Substitutions in an antibody Fv against aconitate hydratase 2

The starting design is an antibody Fv that sits across a patch of helices and loops on aconitate hydratase 2 from Gammaproteobacteria, of which the sequence below may be a single domain. The structures are computed, so read every binding effect as a prediction rather than a measurement.

Target: MLADYKQHSAERAEKGIPPKPLTAEQVAQLVKLLQSAVPEEGDLLLQLLTHHVPSGVDDAAKIKAEFLDHIAQQKADSPLITREEAVRLLGTMQGDITYSH

Starting design: VH: EVQLQESGPSLVKPSQTLSLTCSVTGDSLKFNSVSWIRKFPGNKLEYMGYIDFLGDTNYHPSLKSRISITRDTSKNQYYLQLNSVTTEDTATYYCARRSMAYWGQGTSVTVSS VL: DIVLTQSPATLSVTPGDSVSLSCRASQSIRKYLHWYQQKSHESPRLLIKYASTSMSGIPSRFSGSGSGTDFTLSINSVETEDFGMYFCQQHYTYPFTFGGGTKLEIK

Co-folded model of the target and the binder:
Amino acid sequence: MLADYKQHSAERAEKGIPPKPLTAEQVAQLVKLLQSAVPEEGDLLLQLLTHHVPSGVDDAAKIKAEFLDHIAQQKADSPLITREEAVRLLGTMQGDITYSH
Amino acid sequence: EVQLQESGPSLVKPSQTLSLTCSVTGDSLKFNSVSWIRKFPGNKLEYMGYIDFLGDTNYHPSLKSRISITRDTSKNQYYLQLNSVTTEDTATYYCARRSMAYWGQGTSVTVSS
Amino acid sequence: DIVLTQSPATLSVTPGDSVSLSCRASQSIRKYLHWYQQKSHESPRLLIKYASTSMSGIPSRFSGSGSGTDFTLSINSVETEDFGMYFCQQHYTYPFTFGGGTKLEIK
Repeated sequence: MLADYKQHSAERAEKGIPPKPLTAEQVAQLVKLLQSAVPEEGDLLLQLLTHHVPSGVDDAAKIKAEFLDHIAQQKADSPLITREEAVRLLGTMQGDITYSH
Repeated sequence: EVQLQESGPSLVKPSQTLSLTCSVTGDSLKFNSVSWIRKFPGNKLEYMGYIDFLGDTNYHPSLKSRISITRDTSKNQYYLQLNSVTTEDTATYYCARRSMAYWGQGTSVTVSS
Repeated sequence: DIVLTQSPATLSVTPGDSVSLSCRASQSIRKYLHWYQQKSHESPRLLIKYASTSMSGIPSRFSGSGSGTDFTLSINSVETEDFGMYFCQQHYTYPFTFGGGTKLEIK
């Protein structure tokens, strides 16, 4: 997931355009990486979760919201995301209306 | 409450395949992995491997040639298969989930002729 | 593989005593160490994750400290239900490994 994303991001940067938002499948892979015992490149993983997931009704946004909700309810764990951070991130998504608690 | 329960044979002959089932109830399996751990006589614990919520597996290198962890998500069941067992595989086998905060009760397996 | 060495192997105490259990790693595992309690005929119970973070519902008399290679589980004023085995586990690099355990027993 990360190697492909980095290549994609580099190719788009050469053309002066941002990388595409993450797909639902990519967000599922991101969620897997965020739950790793020692997540490789943790700052990049958090940046992707926070800023590169489509907003609104997208299936990618639904996976992000459900994961953060599971962390907030202590039904999932990540060494990178505290319960309090999960609640905060969910709050920022609720302005996009469709996949809140 | 999450509950995990191991089941399978308590006695297996050397060179045979050990097959165990972990049945999970009481909570959503979304975003969670299931791990298999065993406890040898003498209180030594070994992490055998896991299967994640995407179906991807990771195995202890010493077991990789003879271990298989699979699942049936429609039944909330997870399976351990260990081929070519020896008496050194005699242990109590556990399944666990959510960063090993929830453990099954364990099932005792003896490998003996 | 990362070897975790627990000491002492056995710790005999009277209820009310305060104790410390040691876990030493063969190389740095930063803070990626977990502590488990296993009483007779029970499954392991996760007490402390990431060296010092207590799990929900764990009595406040349990605390964890350390990083790198040296870690400690402290039990303030041991209670009778605390007797049993204590294991440390590293979650830093695969394969994940456990210490050999410390038996906490009544004197």

Numbering is sequential along each chain, and binder residues are marked heavy or light. Heavy Phe31 in CDR-H1 lies against target Val31, Ile63, Glu66, Phe67 and His70, while heavy Lys30 pairs with target Glu66. In CDR-H2, heavy Asp52 and Asp56 both form salt bridges to target Lys32, with heavy Phe53 and Leu54 packed alongside. The light chain covers the target loops around Ala37, Val38, Asp77 and Pro79. Each variant is compared with the parent sequence, meaning the best design so far.

Carrying light Tyr94→Phe, the binder is predicted to bind like the parent sequence. Neither ring makes steady contact with the target from this CDR-L3 position, so the missing hydroxyl probably has little to do there. The substitution is not kept.

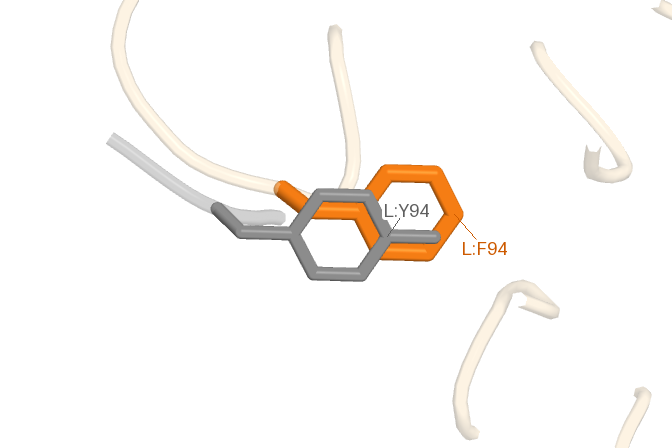
Light Tyr94→Phe, with the old side chain gray and the new one orange; target residues, blue in the close-ups, are too distant to be drawn here. In every panel, a dashed line is a polar contact in that particular model; only those that persist from model to model count as bonds in the text.

I'd call heavy Lys30→Gly, Asn32→Gln and Asp52→Leu, taken together, a big loser for predicted binding. In the parent sequence, heavy Lys30 and Asp52 make salt bridges to target Glu66 and Lys32, and heavy Asn32 hydrogen-bonds to the backbone of target Lys75. The variant cannot be placed reliably on the target. Removing two charge pairs is a plausible cause, though the three effects can't be separated.

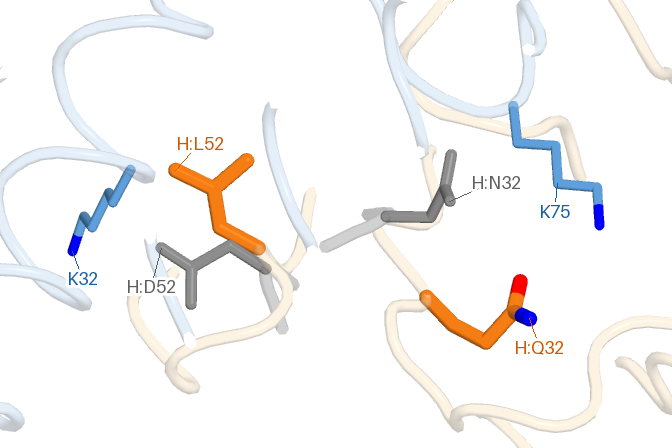
Heavy Asp52→Leu and Asn32→Gln laid onto the parent pose, with target Lys32 and Lys75.

What heavy Ser28→His, heavy Phe31→Asn and light Tyr50→Phe produce is much weaker predicted binding. Heavy Ser28 only grazes target His70, but heavy Phe31 covers a largely hydrophobic patch that a small amide would probably suit poorly. Light Tyr50 in CDR-L2 hydrogen-bonds to target Asp77, and phenylalanine lacks the hydroxyl for that. With no dependable pose for the variant, either loss could contribute.

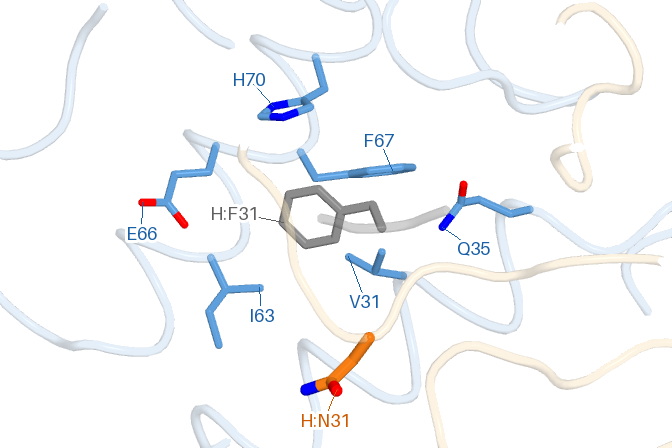
Heavy Phe31→Asn laid onto the parent pose, with target Val31, Gln35, Ile63, Glu66, Phe67 and His70.

The heavy Asp56→Asn variant is one to drop, as it is predicted to bind far worse. The salt bridge to target Lys32 gives way to a glancing contact. Asparagine is nearly the same size as aspartate but neutral, which points to the negative charge as what matters here.

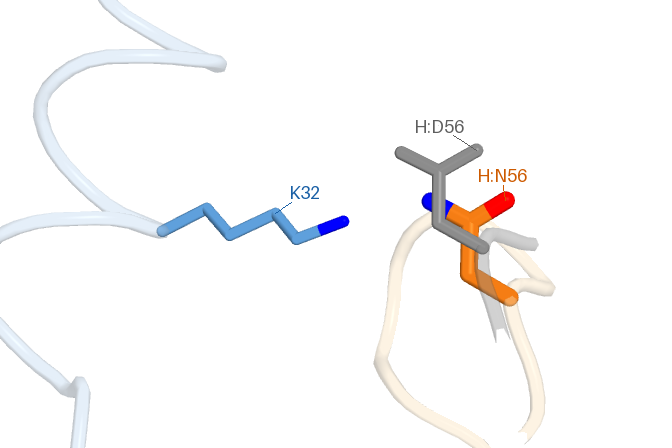
Heavy Asp56→Asn beside target Lys32.

Carrying heavy Phe31→Asp, heavy Ser99→Arg and light Phe96→Tyr, the binder is expected to bind far worse than the parent sequence. No trustworthy pose emerges. In the old arrangement, heavy Asp31 would bring a negative charge to hydrophobic residues and to target Glu66. Arginine adds bulk in CDR-H3, where heavy Ser99 just brushes target Asp77, and light Phe96, which rests on target Ala37, gains a hydroxyl. The aspartate looks suspect, but this variant doesn't isolate it.

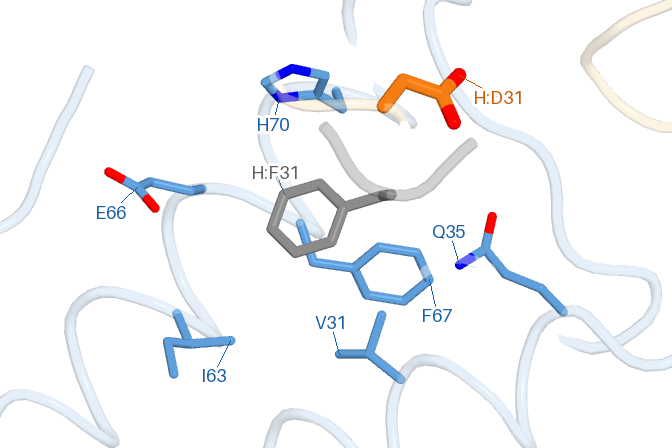
Heavy Phe31→Asp laid onto the parent pose, with target Val31, Gln35, Ile63, Glu66, Phe67 and His70.

I'd call light Arg30→Lys neutral for predicted binding. This CDR-L1 arginine only skims target Val38, and lysine keeps the charge while making no steady contact. Little seems to be at stake in the swap, and the parent sequence stays.

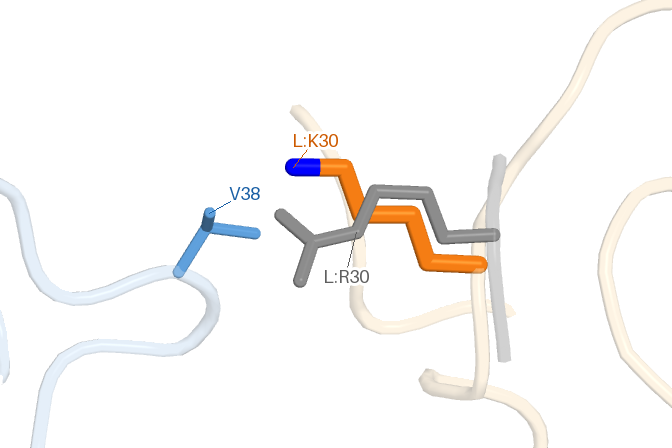
Light Arg30→Lys near target Val38.

What heavy Asp52→Asn produces is far weaker modelled binding. The aspartate both packs against target Lys32 and pairs with its charge, whereas the amide version has no well-defined placement. I infer that this parent sequence relies on both CDR-H2 acids to hold that lysine.

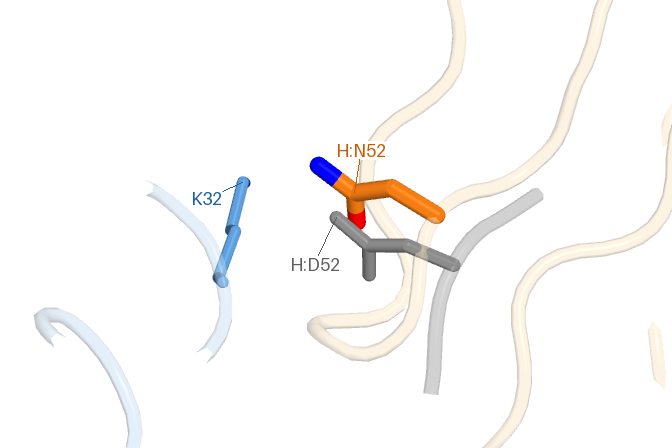
Heavy Asp52→Asn laid onto the parent pose, with target Lys32.

The variant with heavy Asp52→Glu, light Tyr32→Phe and light Lys49→Arg is a drop, with far worse predicted binding. Each substitution looks conservative, yet the pose becomes uncertain. Glutamate lengthens the acid facing target Lys32, arginine reshapes a framework salt bridge to target Asp77, and the ring lying on target Val38 and Pro79 loses its hydroxyl. Geometry may matter as well as charge, though I can't say at which site.

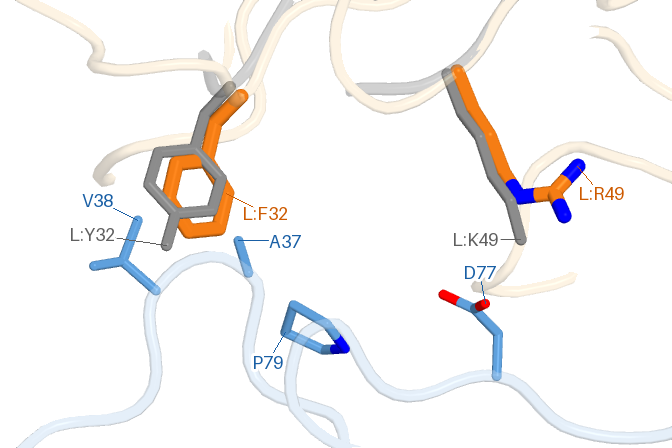
Light Tyr32→Phe and Lys49→Arg laid onto the parent pose, with target Ala37, Val38, Asp77 and Pro79.

Carrying heavy Leu29→Ser, Phe31→Val and Asn58→Glu, the binder is predicted to bind better, and this becomes the parent sequence. Heavy Ser29 hydrogen-bonds to target Lys75, where leucine made no steady contact. Heavy Val31 gives up the ring's broad packing and the backbone hydrogen bond to target Gln35, and its backbone bonds to target His70 and Lys75 instead. Heavy position 58 in CDR-H2 has no steady contact before or after.

The interface also shifts elsewhere. Heavy Asn32 now packs against target Lys75, heavy Ser33 hydrogen-bonds to target His70, and heavy Phe53 reaches target Ile63, while the salt bridges from heavy Lys30 and Asp52 disappear. A smaller residue at heavy position 31 may let the loops settle differently, but the gain belongs to the three substitutions as a set.

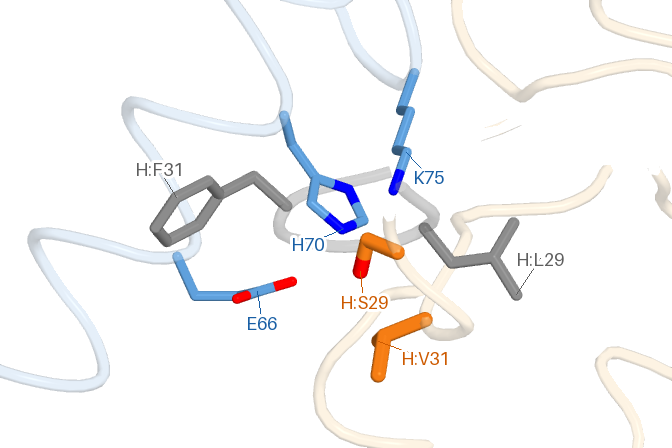
Heavy Phe31→Val and Leu29→Ser, with the old binder laid onto the new pose beside target Glu66, His70 and Lys75.

I'd call heavy Asp27→Arg, heavy Val31→Ile and light Tyr50→Asp a severe loss for predicted binding. The variant finds no convincing pose. Light Tyr50 hydrogen-bonds to target Asp77 and packs against it and Pro79, so aspartate would remove the ring and set acid against acid. Arginine at heavy position 27 would likewise put a positive charge near target Lys75, and isoleucine might crowd the backbone bonds made by heavy Val31. Any of these could be responsible.

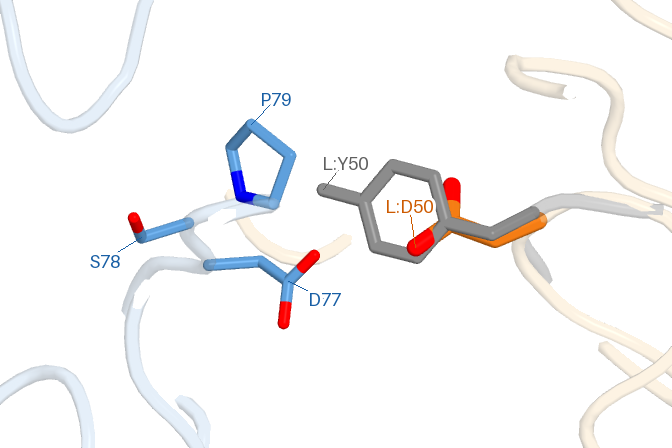
Light Tyr50→Asp laid onto the parent pose, with target Asp77, Ser78 and Pro79.

What heavy Asp52→Thr, heavy Arg98→Asn and light Tyr32→Asn produce is much weaker computed binding. Heavy Asp52 by now hardly reaches target Lys32. Heavy Arg98 in CDR-H3, however, packs against and hydrogen-bonds to target Gln35, and light Tyr32 lies on target Ala37 and Pro79. Short asparagines probably can't replace those contacts, although there is no reliable pose in which to check.

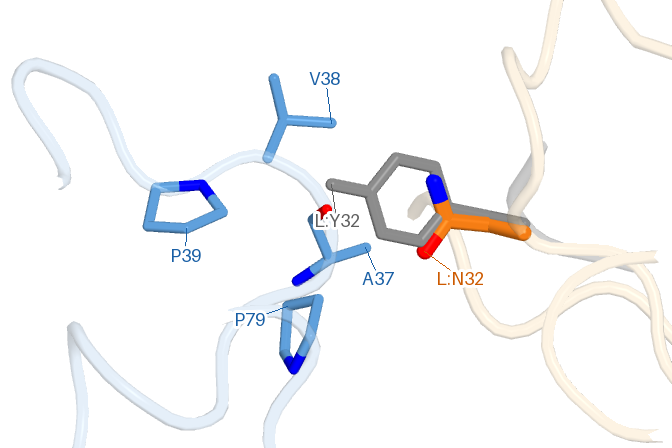
Light Tyr32→Asn laid onto the parent pose, with target Ala37, Val38, Pro39 and Pro79.

The variant with heavy Ser99→Gln, light Tyr32→Trp and light His91→Trp gets dropped, since it is predicted to bind far worse. Heavy Ser99 hydrogen-bonds to the target backbone at Gln74 and Lys75, whereas glutamine only packs against target Ala76 and Asp77. Light Trp32 keeps the packing but loses a hydrogen bond to the backbone of target Ala37, and light position 91 remains marginal.

Elsewhere, heavy Val31 and Arg98 gain contacts, but heavy Ser33 and Arg97 lose hydrogen bonds and heavy Phe53 leaves target Ile63. My reading is that the combined bulk disturbs a close fit.

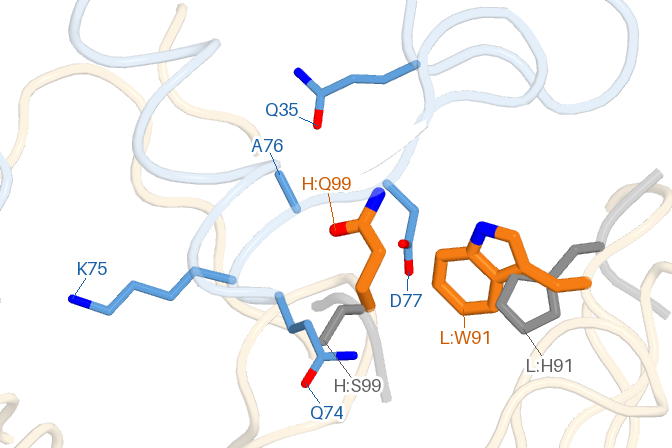
Heavy Ser99→Gln and light His91→Trp, with target Gln35, Gln74, Lys75, Ala76 and Asp77.

Carrying heavy Met100→Leu, the binder is predicted to bind worse than the parent sequence. Neither side chain steadily touches the target, but neighbouring heavy Ser99 loses its packing against target Gln74. The effect looks indirect, perhaps because branched leucine supports CDR-H3 differently from flexible methionine.

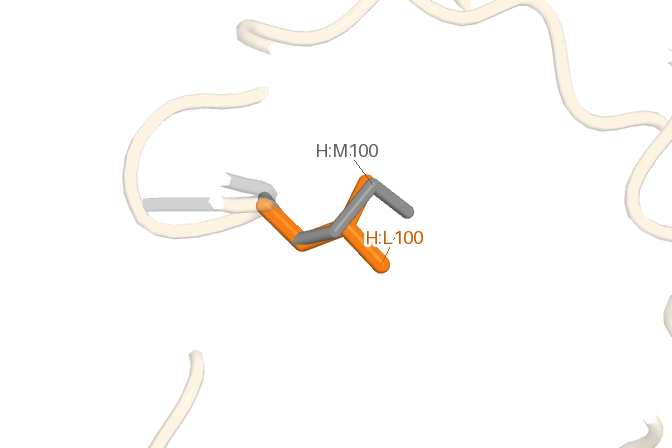
Heavy Met100→Leu, with no target residue close enough to draw.

I'd call heavy Arg98→Glu a major loser for expected binding. Arginine engages target Gln35 and makes a backbone-to-backbone hydrogen bond with target Lys75, and with glutamate the binder has no settled placement. No salt bridge is lost, so the shorter reach and missing side-chain hydrogen-bond donors may matter as much as the reversed charge.

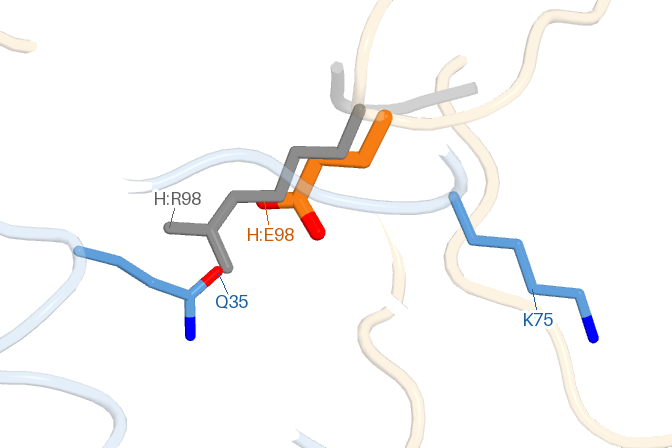
Heavy Arg98→Glu laid onto the parent pose, with target Gln35 and Lys75.

What heavy Ser99→Thr produces is far weaker predicted binding. Serine nestles against target Gln74, Lys75 and Ala76. Threonine keeps the hydroxyl and adds only a methyl group, yet the variant can't be positioned with any certainty. That suggests very little spare room, or a loop shape that tolerates branching poorly.

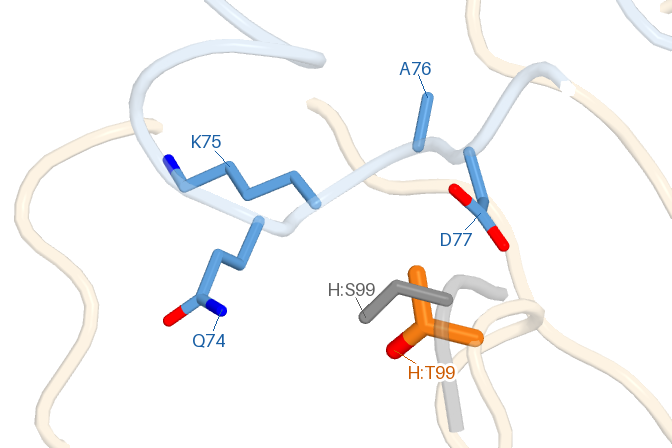
Heavy Ser99→Thr laid onto the parent pose, with target Gln74, Lys75, Ala76 and Asp77.

The light Phe96→Tyr variant is a keeper, predicted to bind better. In this background neither ring makes steady target contact from CDR-L3, so direct contacts don't explain the gain. Light Arg30 and Tyr32 acquire hydrogen bonds to the backbone of target Val38, and light Tyr92 moves from target Val38 to Ala37, which may reflect a small adjustment of the light chain. The same substitution was part of a losing trio on the starting design, so a poor combination doesn't rule out its members.

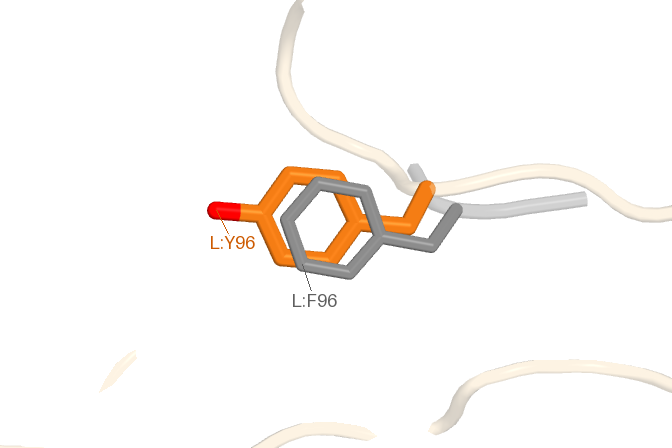
Light Phe96→Tyr, with no target residue close enough to draw.

The best design overall carries heavy Leu29→Ser, Phe31→Val and Asn58→Glu plus light Phe96→Tyr, and is predicted to bind better than the start, with a confidently modelled interface.

Final design: VH: EVQLQESGPSLVKPSQTLSLTCSVTGDSSKVNSVSWIRKFPGNKLEYMGYIDFLGDTEYHPSLKSRISITRDTSKNQYYLQLNSVTTEDTATYYCARRSMAYWGQGTSVTVSS VL: DIVLTQSPATLSVTPGDSVSLSCRASQSIRKYLHWYQQKSHESPRLLIKYASTSMSGIPSRFSGSGSGTDFTLSINSVETEDFGMYFCQQHYTYPYTFGGGTKLEIK

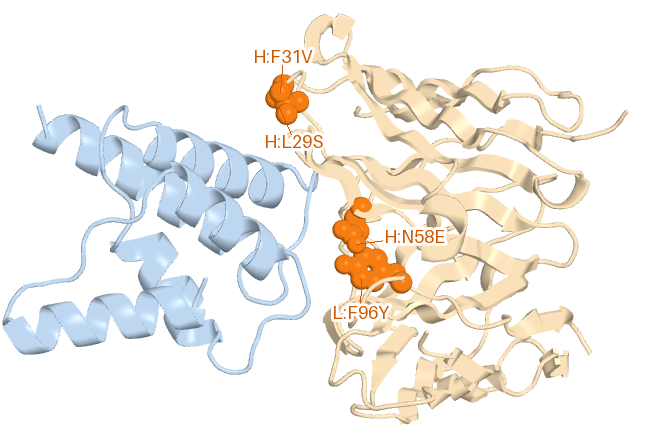
The whole final complex, with the target pale blue, the binder pale orange and side chains that differ from the start as orange spheres.

For this target, the predictions favor close hydrogen bonding along its His70 to Asp77 stretch. That means small polar residues at heavy positions 29, 33 and 99, backbone bonds from heavy Val31, and arginines at heavy 97 and 98, the latter also reaching target Gln35. They favor an aromatic ring on the helical patch around target Ile63 and Phe67, now supplied by heavy Phe53, and an acid at heavy 56 facing target Lys32. Light Lys49 and Tyr50 suit target Asp77, and light Tyr32 and Tyr92 cover the target loop around Ala37. Away from direct contact, heavy Met100 and light Tyr96 are preferred.

The predictions argue against neutralizing an acid paired with target Lys32, making heavy Arg98 acidic, or enlarging heavy Ser99 even slightly. Less certainly, since the evidence comes from combined substitutions, they also argue against replacing light Tyr32 or Tyr50, or putting aspartate or asparagine at heavy position 31.